# Reading a nanobody interface on a peroxiredoxin family protein

The surface this binder covers is a patch of helix faces edged by loops. It mixes oily side chains with polar amides and a few acids, and it belongs to a peroxiredoxin family protein, or possibly one domain of it. The binder is a nanobody, a single antibody domain that reaches its target mainly through three loops, CDR1 to CDR3. Both chains are numbered sequentially from their first residue.

Target sequence: MTGYAIVLASEELERVQAVSMIASVASMSDTPVELFVTMNGLNAFEREAVENMDFEGGRVARAMMEAEDVDVPLFTEQLEQARQIGPLNVYGCELAMDLLGTEMDDYVEGVFDDVLGVSGFLNRAQDKQVIFV

Starting nanobody: QVQLVESGGGLVQAGGSLRLSCAASGSTFSSLPMGWYRQAPGKQRDFLAVIFTGGRTRYADSVKGRFTISRDNAKNTAYLQMNSLKVEDTAVYYCAAYDLSPGFKTYWGQGTQVTVSS

Folding the sequences together gives this model.
């Protein structure tokens, strides 16, 4: 086991944020991470959703968006920084983007390395612990 | 809270060397990965180097082979040794510390100016 391969298929802010925290802490501890954002997980990364803080989510997501005295960096900031520094790669799912009719320019800048299909992700996930969220 | 103070900047001729220092206080230094960045006027802040708590390092391609990041945990200090300096290296250099405890937070120093003259 030489790291983590994470499939993020959920759009709820608390799930996306939890994945971001795990990916950031692992990669900033010099542990390789491959993050594959697919299906509804892509919706949280849309430029307008992030700009407007327009996220799905439950009680924790609401608390994060309403917090005044908790210094919690948003997942986009965490992933952008961790991707530059540590061994973290972030991919969007080609098929899911085709289904949604989106292109890379529809998503926040600085977070995604590239677009991959499932077979490309599975090649990168070999010998890694797989987390599905 | 982490406070970072850079020093060692100044004017140097192309081909020369400088060593930057980053003194840290307010947290346990040995538990923090440390990084260096630079920002030229009108440009975005560029990542240069990181040293992880285990001592492994990574570098941006633009400085690989010329710059070396290191740390001295006893002195709570990170260093950036810059060799073979070029005019293009002129920028404000920033130290960063990465606190992973509260869900990944970056602390920045105030910066030190490096000017490389031909």
């Amino acid at each position: 086991m030489t790291g983590y391969a994470i499939v993020l298929a959920s759009e709820e802010l608390e799930r996306v944020q939890a994945v971001s925290m795990i990916a950031s802490v692992a990669s900033m501890s010099d542990t390789p991470v491959e993050l594959f954002v697919t299906m509804n997980g892509l919706n949280a990364f849309e430029r307008e959703a992030v700009e407007n803080m327009d996220f799905e989510g439950g009680r924790v997501a609401r608390a994060m968006m309403e917090a005044e005295d908790v210094d919690v960096p948003l997942f986009t900031e965490q992933l952008e920084q961790a991707r530059q520094i540590g061994p973290l790669n972030v991919y969007g799912c080609e098929l899911a983007m085709d289904l949604l009719g989106t292109e890379m320019d529809d998503y926040v800048e600085g977070v995604f390395d590239d677009v991959l299909g499932v077979s490309g992700f599975l090649n990168r996930a070999q010998d890694k612990q797989v987390i599905f969220v | 809270q982490v406070q970072l103070v850079e020093s060692g900047g100044g004017l140097v001729q192309a081909g020369g060397s400088l060593r930057l220092s980053c003194a840290a206080s307010g947290s346990t230094f040995s538990s923090l990965p440390m990084g260096w960045y630079r920002q030229a006027p009108g440009k975005q802040r560029d990542f240069l180097a990181v040293i992880f708590t285990g001592g492994r390092t990574r570098y941006a391609d633009s400085v690989k082979g010329r710059f070396t990041i290191s740390r001295d945990n006893a002195k709570n200090t990170a260093y950036l040794q810059m060799n073979s300096l070029k005019v293009e290296d002129t920028a404000v250099y920033y130290c960063a510390a990465y606190d992973l405890s509260p869900g990944f937070k970056t602390y920045w120093g105030q910066g030190t100016q490096v000017t490389v003259s031909s």

On the target, M21, S24, V25, S27, M28, S29, Q78, Q81 and I85 lie in helices, while D30, D71, V72, P73, G86 and P87 lie in loops. In the starting nanobody, framework F47 and CDR2 V50 pack on target I85. CDR2 also places F52 against M28 and D30, and R56 in a salt bridge with D30. From CDR3, Y98, L100 and F104 cover the oily centre around M28, K105 pairs with D71, and T106 hydrogen-bonds to Q81.

All structures and effects described here are computed predictions, judged at the interface, not laboratory measurements. Each variant is compared with the running best, which at first is the starting design.

## R56G/F104Y

Q: What happens when CDR2 loses a charged side chain through R56G while CDR3 gains a hydroxyl through F104Y?

A: The pair is predicted to be neutral, so the starting design stays the running best. G56 gives up the salt bridge and nearly all contact with target D30. Y104 keeps its packing on M28 and Q81 and adds a hydrogen bond to Q81, but loses S24 and A82. Binder R58 newly packs on I85. These gains may offset the losses, though the pair cannot be separated.

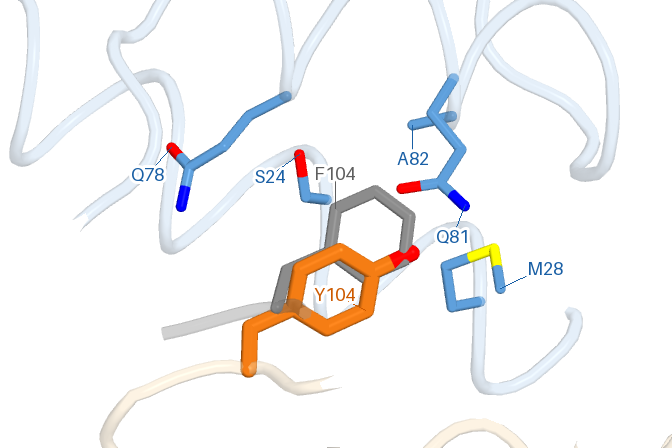
Close-up of F104Y, with target residues S24, M28, Q78, Q81 and A82 drawn. In every panel, a dashed line is a polar contact in that particular model; only those that persist from model to model count as bonds in the text.

## P102L

Q: What does P102L do in CDR3, where a rigid proline becomes a flexible, oily leucine?

A: This mutation is predicted to be beneficial, and L102 is carried forward in the new running best. Neither P102 nor L102 makes a steady contact with the target, so the contacts leave the gain unexplained.

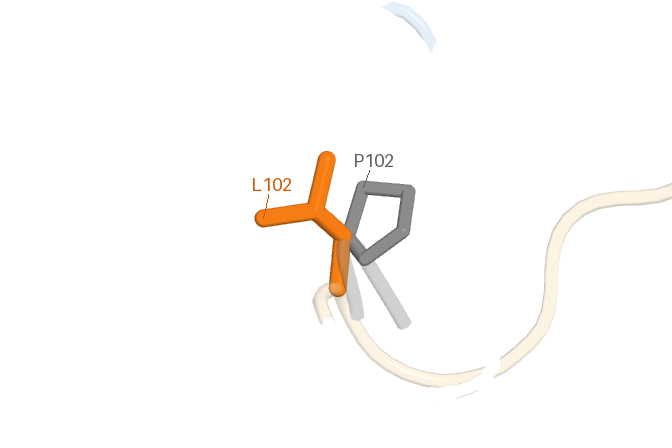
Close-up of P102L, with no target residue close enough to be drawn.

## Y98Q

Q: How does the interface respond to Y98Q, which puts a polar amide in place of an aromatic ring in CDR3?

A: It is predicted to be strongly deleterious, and the running best is unchanged. Y98 packs on target M28 and I85, whereas the Q98 variant has no reliable predicted binding arrangement. A likely reason is that glutamine is too polar to replace the ring against these two oily residues.

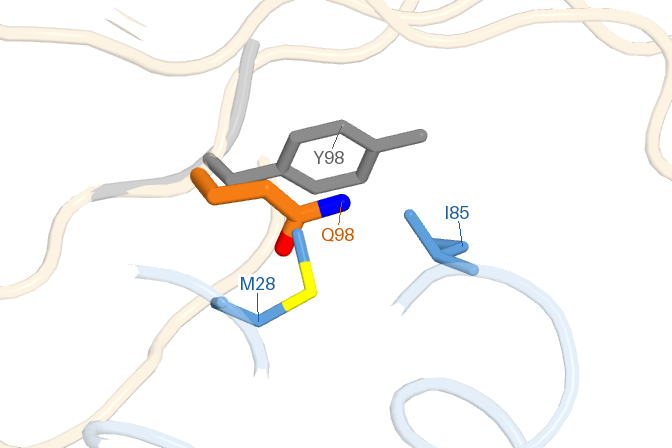
Close-up of Y98Q, with target residues M28 and I85 drawn.

## F52R/Y98M/L100R/F104L

Q: Can four oily contact positions be rebuilt at once, with F52R in CDR2 and Y98M, L100R and F104L in CDR3?

A: The set is predicted to be strongly deleterious, and the running best stays. In it, F52, Y98, L100 and F104 all pack on target M28, with further contacts to D30, I85, S24, Q81 and A82 among them. The variant yields no dependable pose, so none of these contacts can be counted on. Two added positive charges probably suit an oily centre poorly, but the set does not show which mutation matters most.

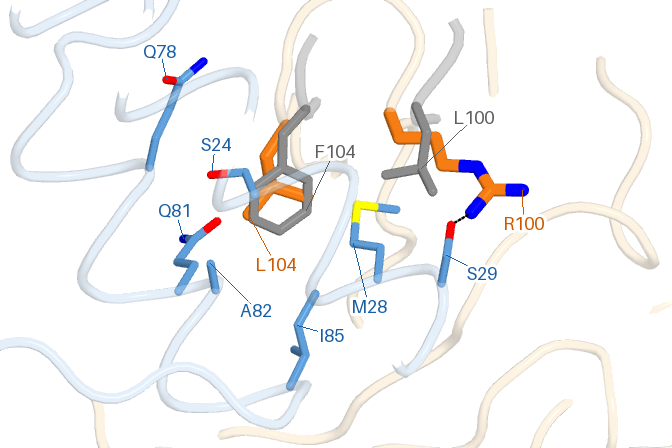
Close-up of F104L and L100R, with target residues S24, M28, S29, Q78, Q81, A82 and I85 drawn.

## T28D/R56G/Y98F/S101G

Q: What follows from T28D in CDR1, R56G in CDR2, and Y98F and S101G in CDR3?

A: Together they are predicted to be neutral, and nothing is carried forward. F98 keeps the packing of Y98 on target M28 and I85, which suggests that the ring matters more than its hydroxyl for these contacts. G56 again loses the salt bridge with D30. Positions 28 and 101 have no steady contact before or after.

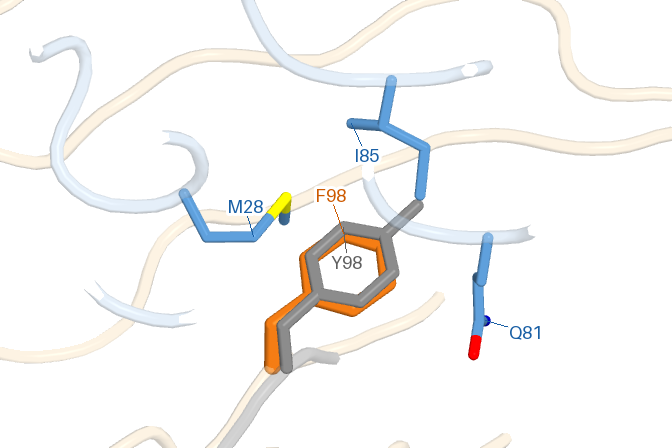
Close-up of Y98F, with target residues M28, Q81 and I85 drawn.

## S31A/F104R

Q: What if S31A trims CDR1 while F104R brings a long, charged side chain into CDR3?

A: This variant is predicted to be strongly deleterious, leaving the running best in place. R104 still packs on target M28 and Q81, and it hydrogen-bonds to Q81 and to the backbone of Q78, but it loses S24 and A82. Those hydrogen bonds may not repay the cost of placing a charge where an oily ring was. S31 and A31 both lack steady contacts.

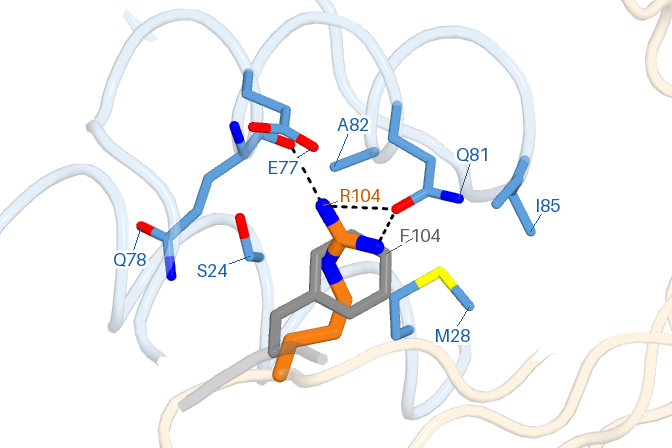
Close-up of F104R, with target residues S24, M28, E77, Q78, Q81, A82 and I85 drawn.

## R56N/F104T

Q: How do two smaller, uncharged polar side chains fare, R56N in CDR2 and F104T in CDR3?

A: The pair is predicted to be beneficial, so N56 and T104 join L102 in the running best. N56 replaces the salt bridge with a hydrogen bond to target D30. T104 keeps S24 and M28, gives up Q81 and A82, and hydrogen-bonds to Q78. Elsewhere, F52 and R58 gain packing on I85, and L100 on S29. The smaller side chains may let the neighbours settle closer, but neither mutation can claim the gain alone.

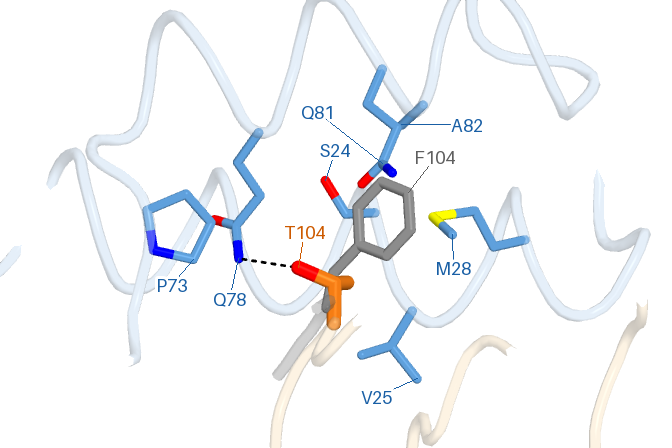
Close-up of F104T, with target residues S24, V25, M28, P73, Q78, Q81 and A82 drawn.

## R58N/T104R

Q: What changes when R58N removes a charge from CDR2 and T104R adds one to CDR3?

A: The exchange is predicted to be strongly deleterious, and the running best holds. N58 keeps the hydrogen bond to the backbone of target I85 but loses the packing of R58 on I85 and G86. R104 finds no steady contact, so the links of T104 to S24, M28 and Q78 vanish. The lost contacts fit the result without dividing the blame.

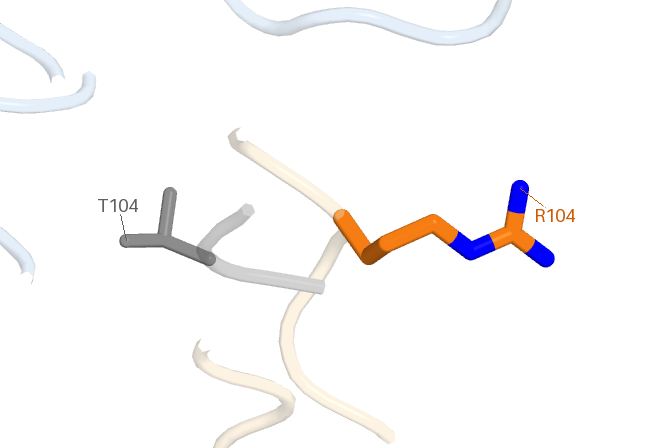
Close-up of T104R, with the old binder laid onto the new pose and no target residue close enough to be drawn.

## T104R

Q: What does T104R do by itself?

A: Alone, it is predicted to be strongly deleterious, and T104 remains in the running best. R104 packs only on target Q78, losing S24, M28 and the hydrogen bond to Q78, while R58 loses its packing on I85. On this background, the single mutation is enough to do the harm, perhaps because its charge finds no acidic partner.

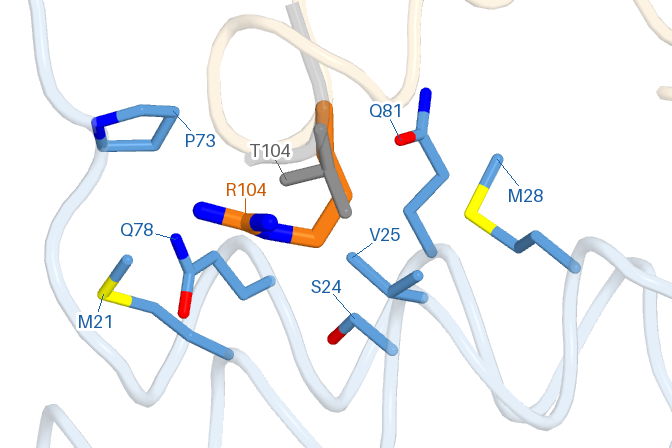
Close-up of T104R, with target residues M21, S24, V25, M28, P73, Q78 and Q81 drawn.

## F52Y/Y98F/G103P/K105N

Q: What is the result of F52Y in CDR2 with Y98F, G103P and K105N in CDR3?

A: The combination is predicted to be strongly deleterious, and none of it is kept. Y52 holds target M28 and D30 and trades packing on I85 for a hydrogen bond to its backbone. F98 keeps I85 but loses M28, and P103 packs on V72. N105 lacks the charge to continue the salt bridge of K105 with D71, and T104 loses all its contacts. The damage is spread too widely to assign to one mutation.

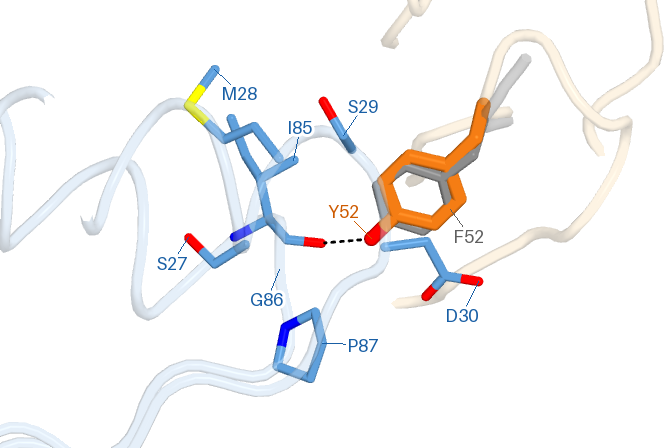
Close-up of F52Y, with target residues S27, M28, S29, D30, I85, G86 and P87 drawn.

## F52W

Q: Does a larger aromatic ring serve CDR2 better, as in F52W?

A: The mutation is predicted to be strongly deleterious, so F52 stays. W52 packs on target D30 and G86 and hydrogen-bonds to the backbone of M28, but gives up the packing of F52 on M28 and I85. R58 also loses I85 and G86. The larger ring is probably too bulky for this spot.

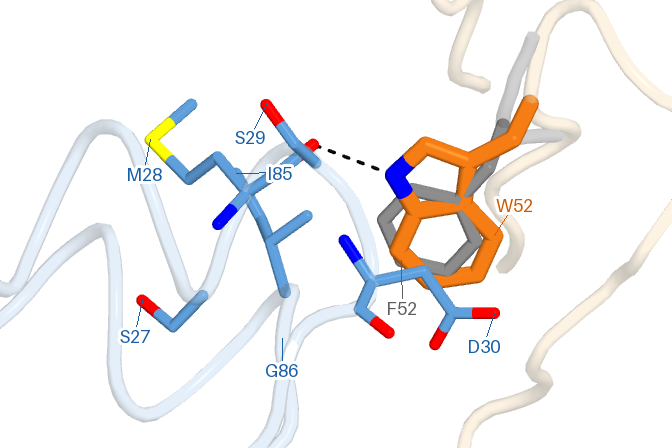
Close-up of F52W, with target residues S27, M28, S29, D30, I85 and G86 drawn.

## T104F

Q: What if T104F returns the original phenylalanine to CDR3, with L102 and N56 in place?

A: It is predicted to be neutral, and the running best keeps T104. F104 packs on target S24, M28, Q81 and A82 but lacks the hydrogen bond to Q78. F52 and R58 lose packing on I85, and L100 on S29. Broader oily contact here seems to be balanced by losses nearby.

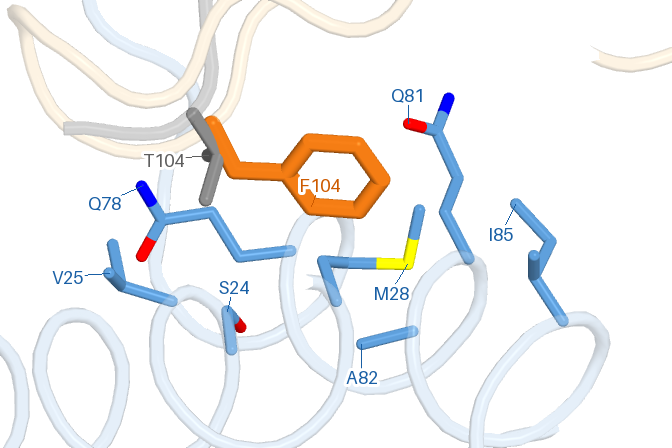
Close-up of T104F, with target residues S24, V25, M28, Q78, Q81, A82 and I85 drawn.

## N56Y

Q: How does CDR2 tolerate N56Y, a small amide exchanged for a large aromatic ring?

A: Poorly: the mutation is predicted to be strongly deleterious, and N56 remains. Y56 packs on target D30 but loses the hydrogen bond to it. Y98 gains packing on Q81, and the backbone of G103 hydrogen-bonds to Q78, yet neither rescues the variant. A bulky ring is likely a poor match for an acid.

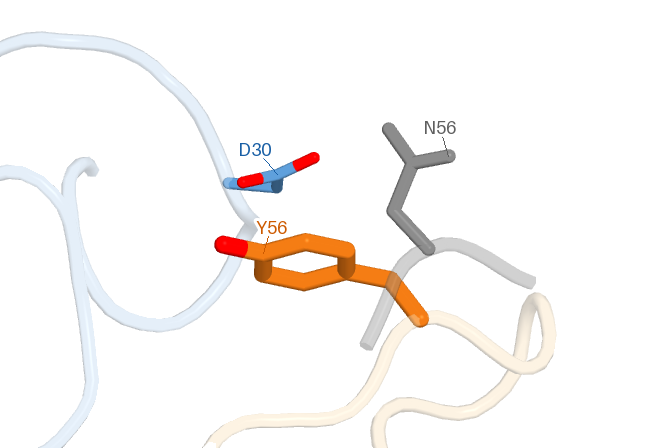
Close-up of N56Y, with target residue D30 drawn.

## P33I/L102P/T104F/T106D

Q: What comes of P33I in CDR1 together with L102P, T104F and T106D in CDR3?

A: The set is predicted to be deleterious, and the running best is unchanged. I33 packs on target M28, and F104 reaches S24, M28, P73 and Q78. D106 keeps the hydrogen bond to Q81 but sits near D71 and E77, where like charges probably repel. F52 and N56 lose contacts with D30, and L100 loses S29, while Y98 gains Q81. Position 102 still has no steady contact. The share of each mutation is unresolved.

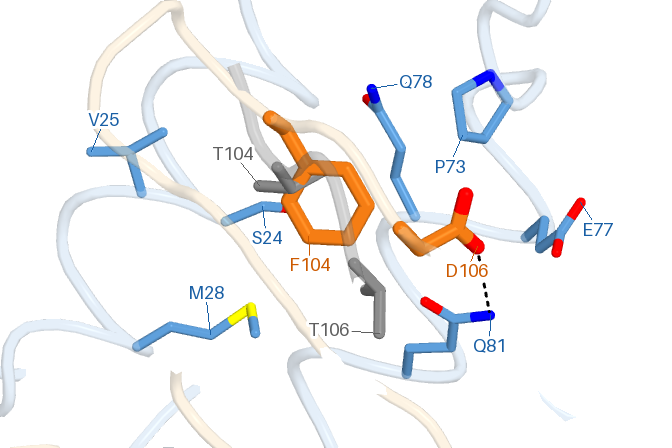
Close-up of T104F and T106D, with target residues S24, V25, M28, P73, E77, Q78 and Q81 drawn.

## T28D/N56G/R58N/T104R

Q: What do T28D in CDR1, N56G and R58N in CDR2, and T104R in CDR3 do together?

A: They are predicted to be deleterious, and the running best stays. G56 loses the hydrogen bond to target D30. N58 keeps its bond to the backbone of I85 but not the packing on I85 and G86. R104 touches only Q78, and D28 makes no steady contact. T104R is harmful alone on this background, so it may contribute here too.

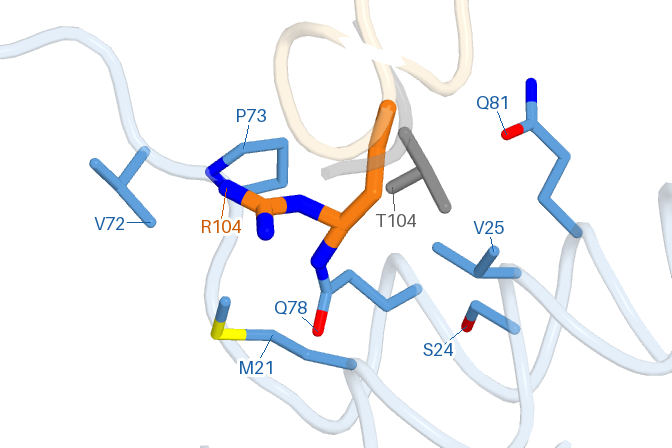
Close-up of T104R, with target residues M21, S24, V25, V72, P73, Q78 and Q81 drawn.

## G54T/R58S/T104R/K105F

Q: What happens when G54T and R58S reshape CDR2 while T104R and K105F change neighbouring positions in CDR3?

A: This combination is predicted to be beneficial, and all four mutations enter the running best. The pose shifts. R104 now forms a salt bridge with target D71, hydrogen-bonds to its backbone and packs on P73, while F105 packs on M28, Q81 and I85. T54 packs on and hydrogen-bonds to D30, and S58 keeps the bond to the backbone of I85. The backbones of L102 and G103 bond to Q78. In exchange, F52 and Y98 lose I85, and L100 loses M28. Charge now meets charge at D71 while an aromatic ring covers oily residues, a plausible reason for the gain, though the four mutations are not separated.

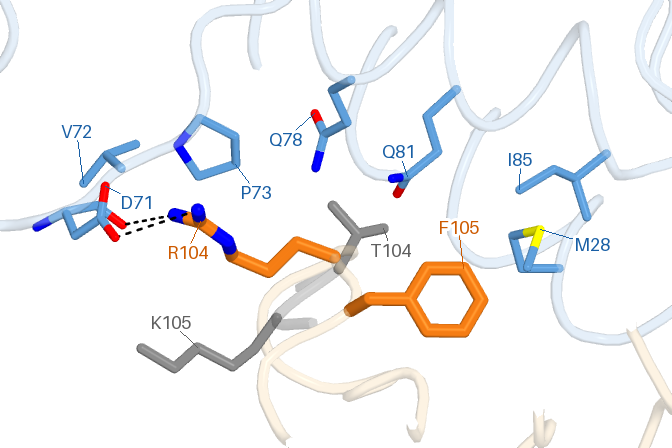
Close-up of T104R and K105F, with target residues M28, D71, V72, P73, Q78, Q81 and I85 drawn.

## The overall best design

The last running best is the overall best, and is predicted to be far better than the start. It carries G54T, R56N, R58S, P102L, F104R and K105F.

Final nanobody: QVQLVESGGGLVQAGGSLRLSCAASGSTFSSLPMGWYRQAPGKQRDFLAVIFTTGNTSYADSVKGRFTISRDNAKNTAYLQMNSLKVEDTAVYYCAAYDLSLGRFTYWGQGTQVTVSS

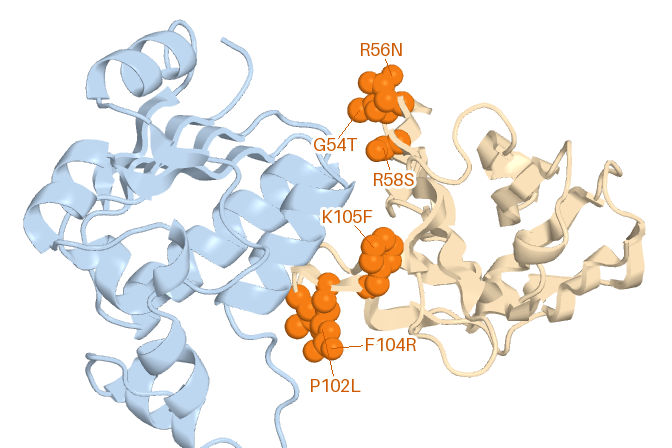
The whole final complex, with the target pale blue, the binder pale orange, and the side chains that differ from the start as orange spheres.

## What this target wants from a binder

The predictions favor an oily, aromatic core over target M28 and I85. F52 suits it best among the side chains tried: tryptophan alone is harmful, and tyrosine and arginine appear only in harmful sets. Position 98 wants an aromatic ring. Glutamine fails there, while phenylalanine can keep the contacts but has mixed results in combinations. F47 and V50 pack on I85 and L100 ends on V25, but no single mutation tests these three.

Near D30, small polar side chains at 54 and 56 look favorable. Glycine at 56 can be tolerated in some sets, but tyrosine is best avoided. At 58, a side chain that bonds to the backbone of I85 is present in the best design, although asparagine keeps that bond in variants that fare badly.

Positions 104 and 105 are best chosen together. Arginine at 104 is harmful when it misses D71, yet belongs to the best design when it reaches that acid and F105 fills the oily patch. L102 helps for reasons the contacts do not show. Near D71 and E77, added negative charge is a risk, though it is tested only within a larger set.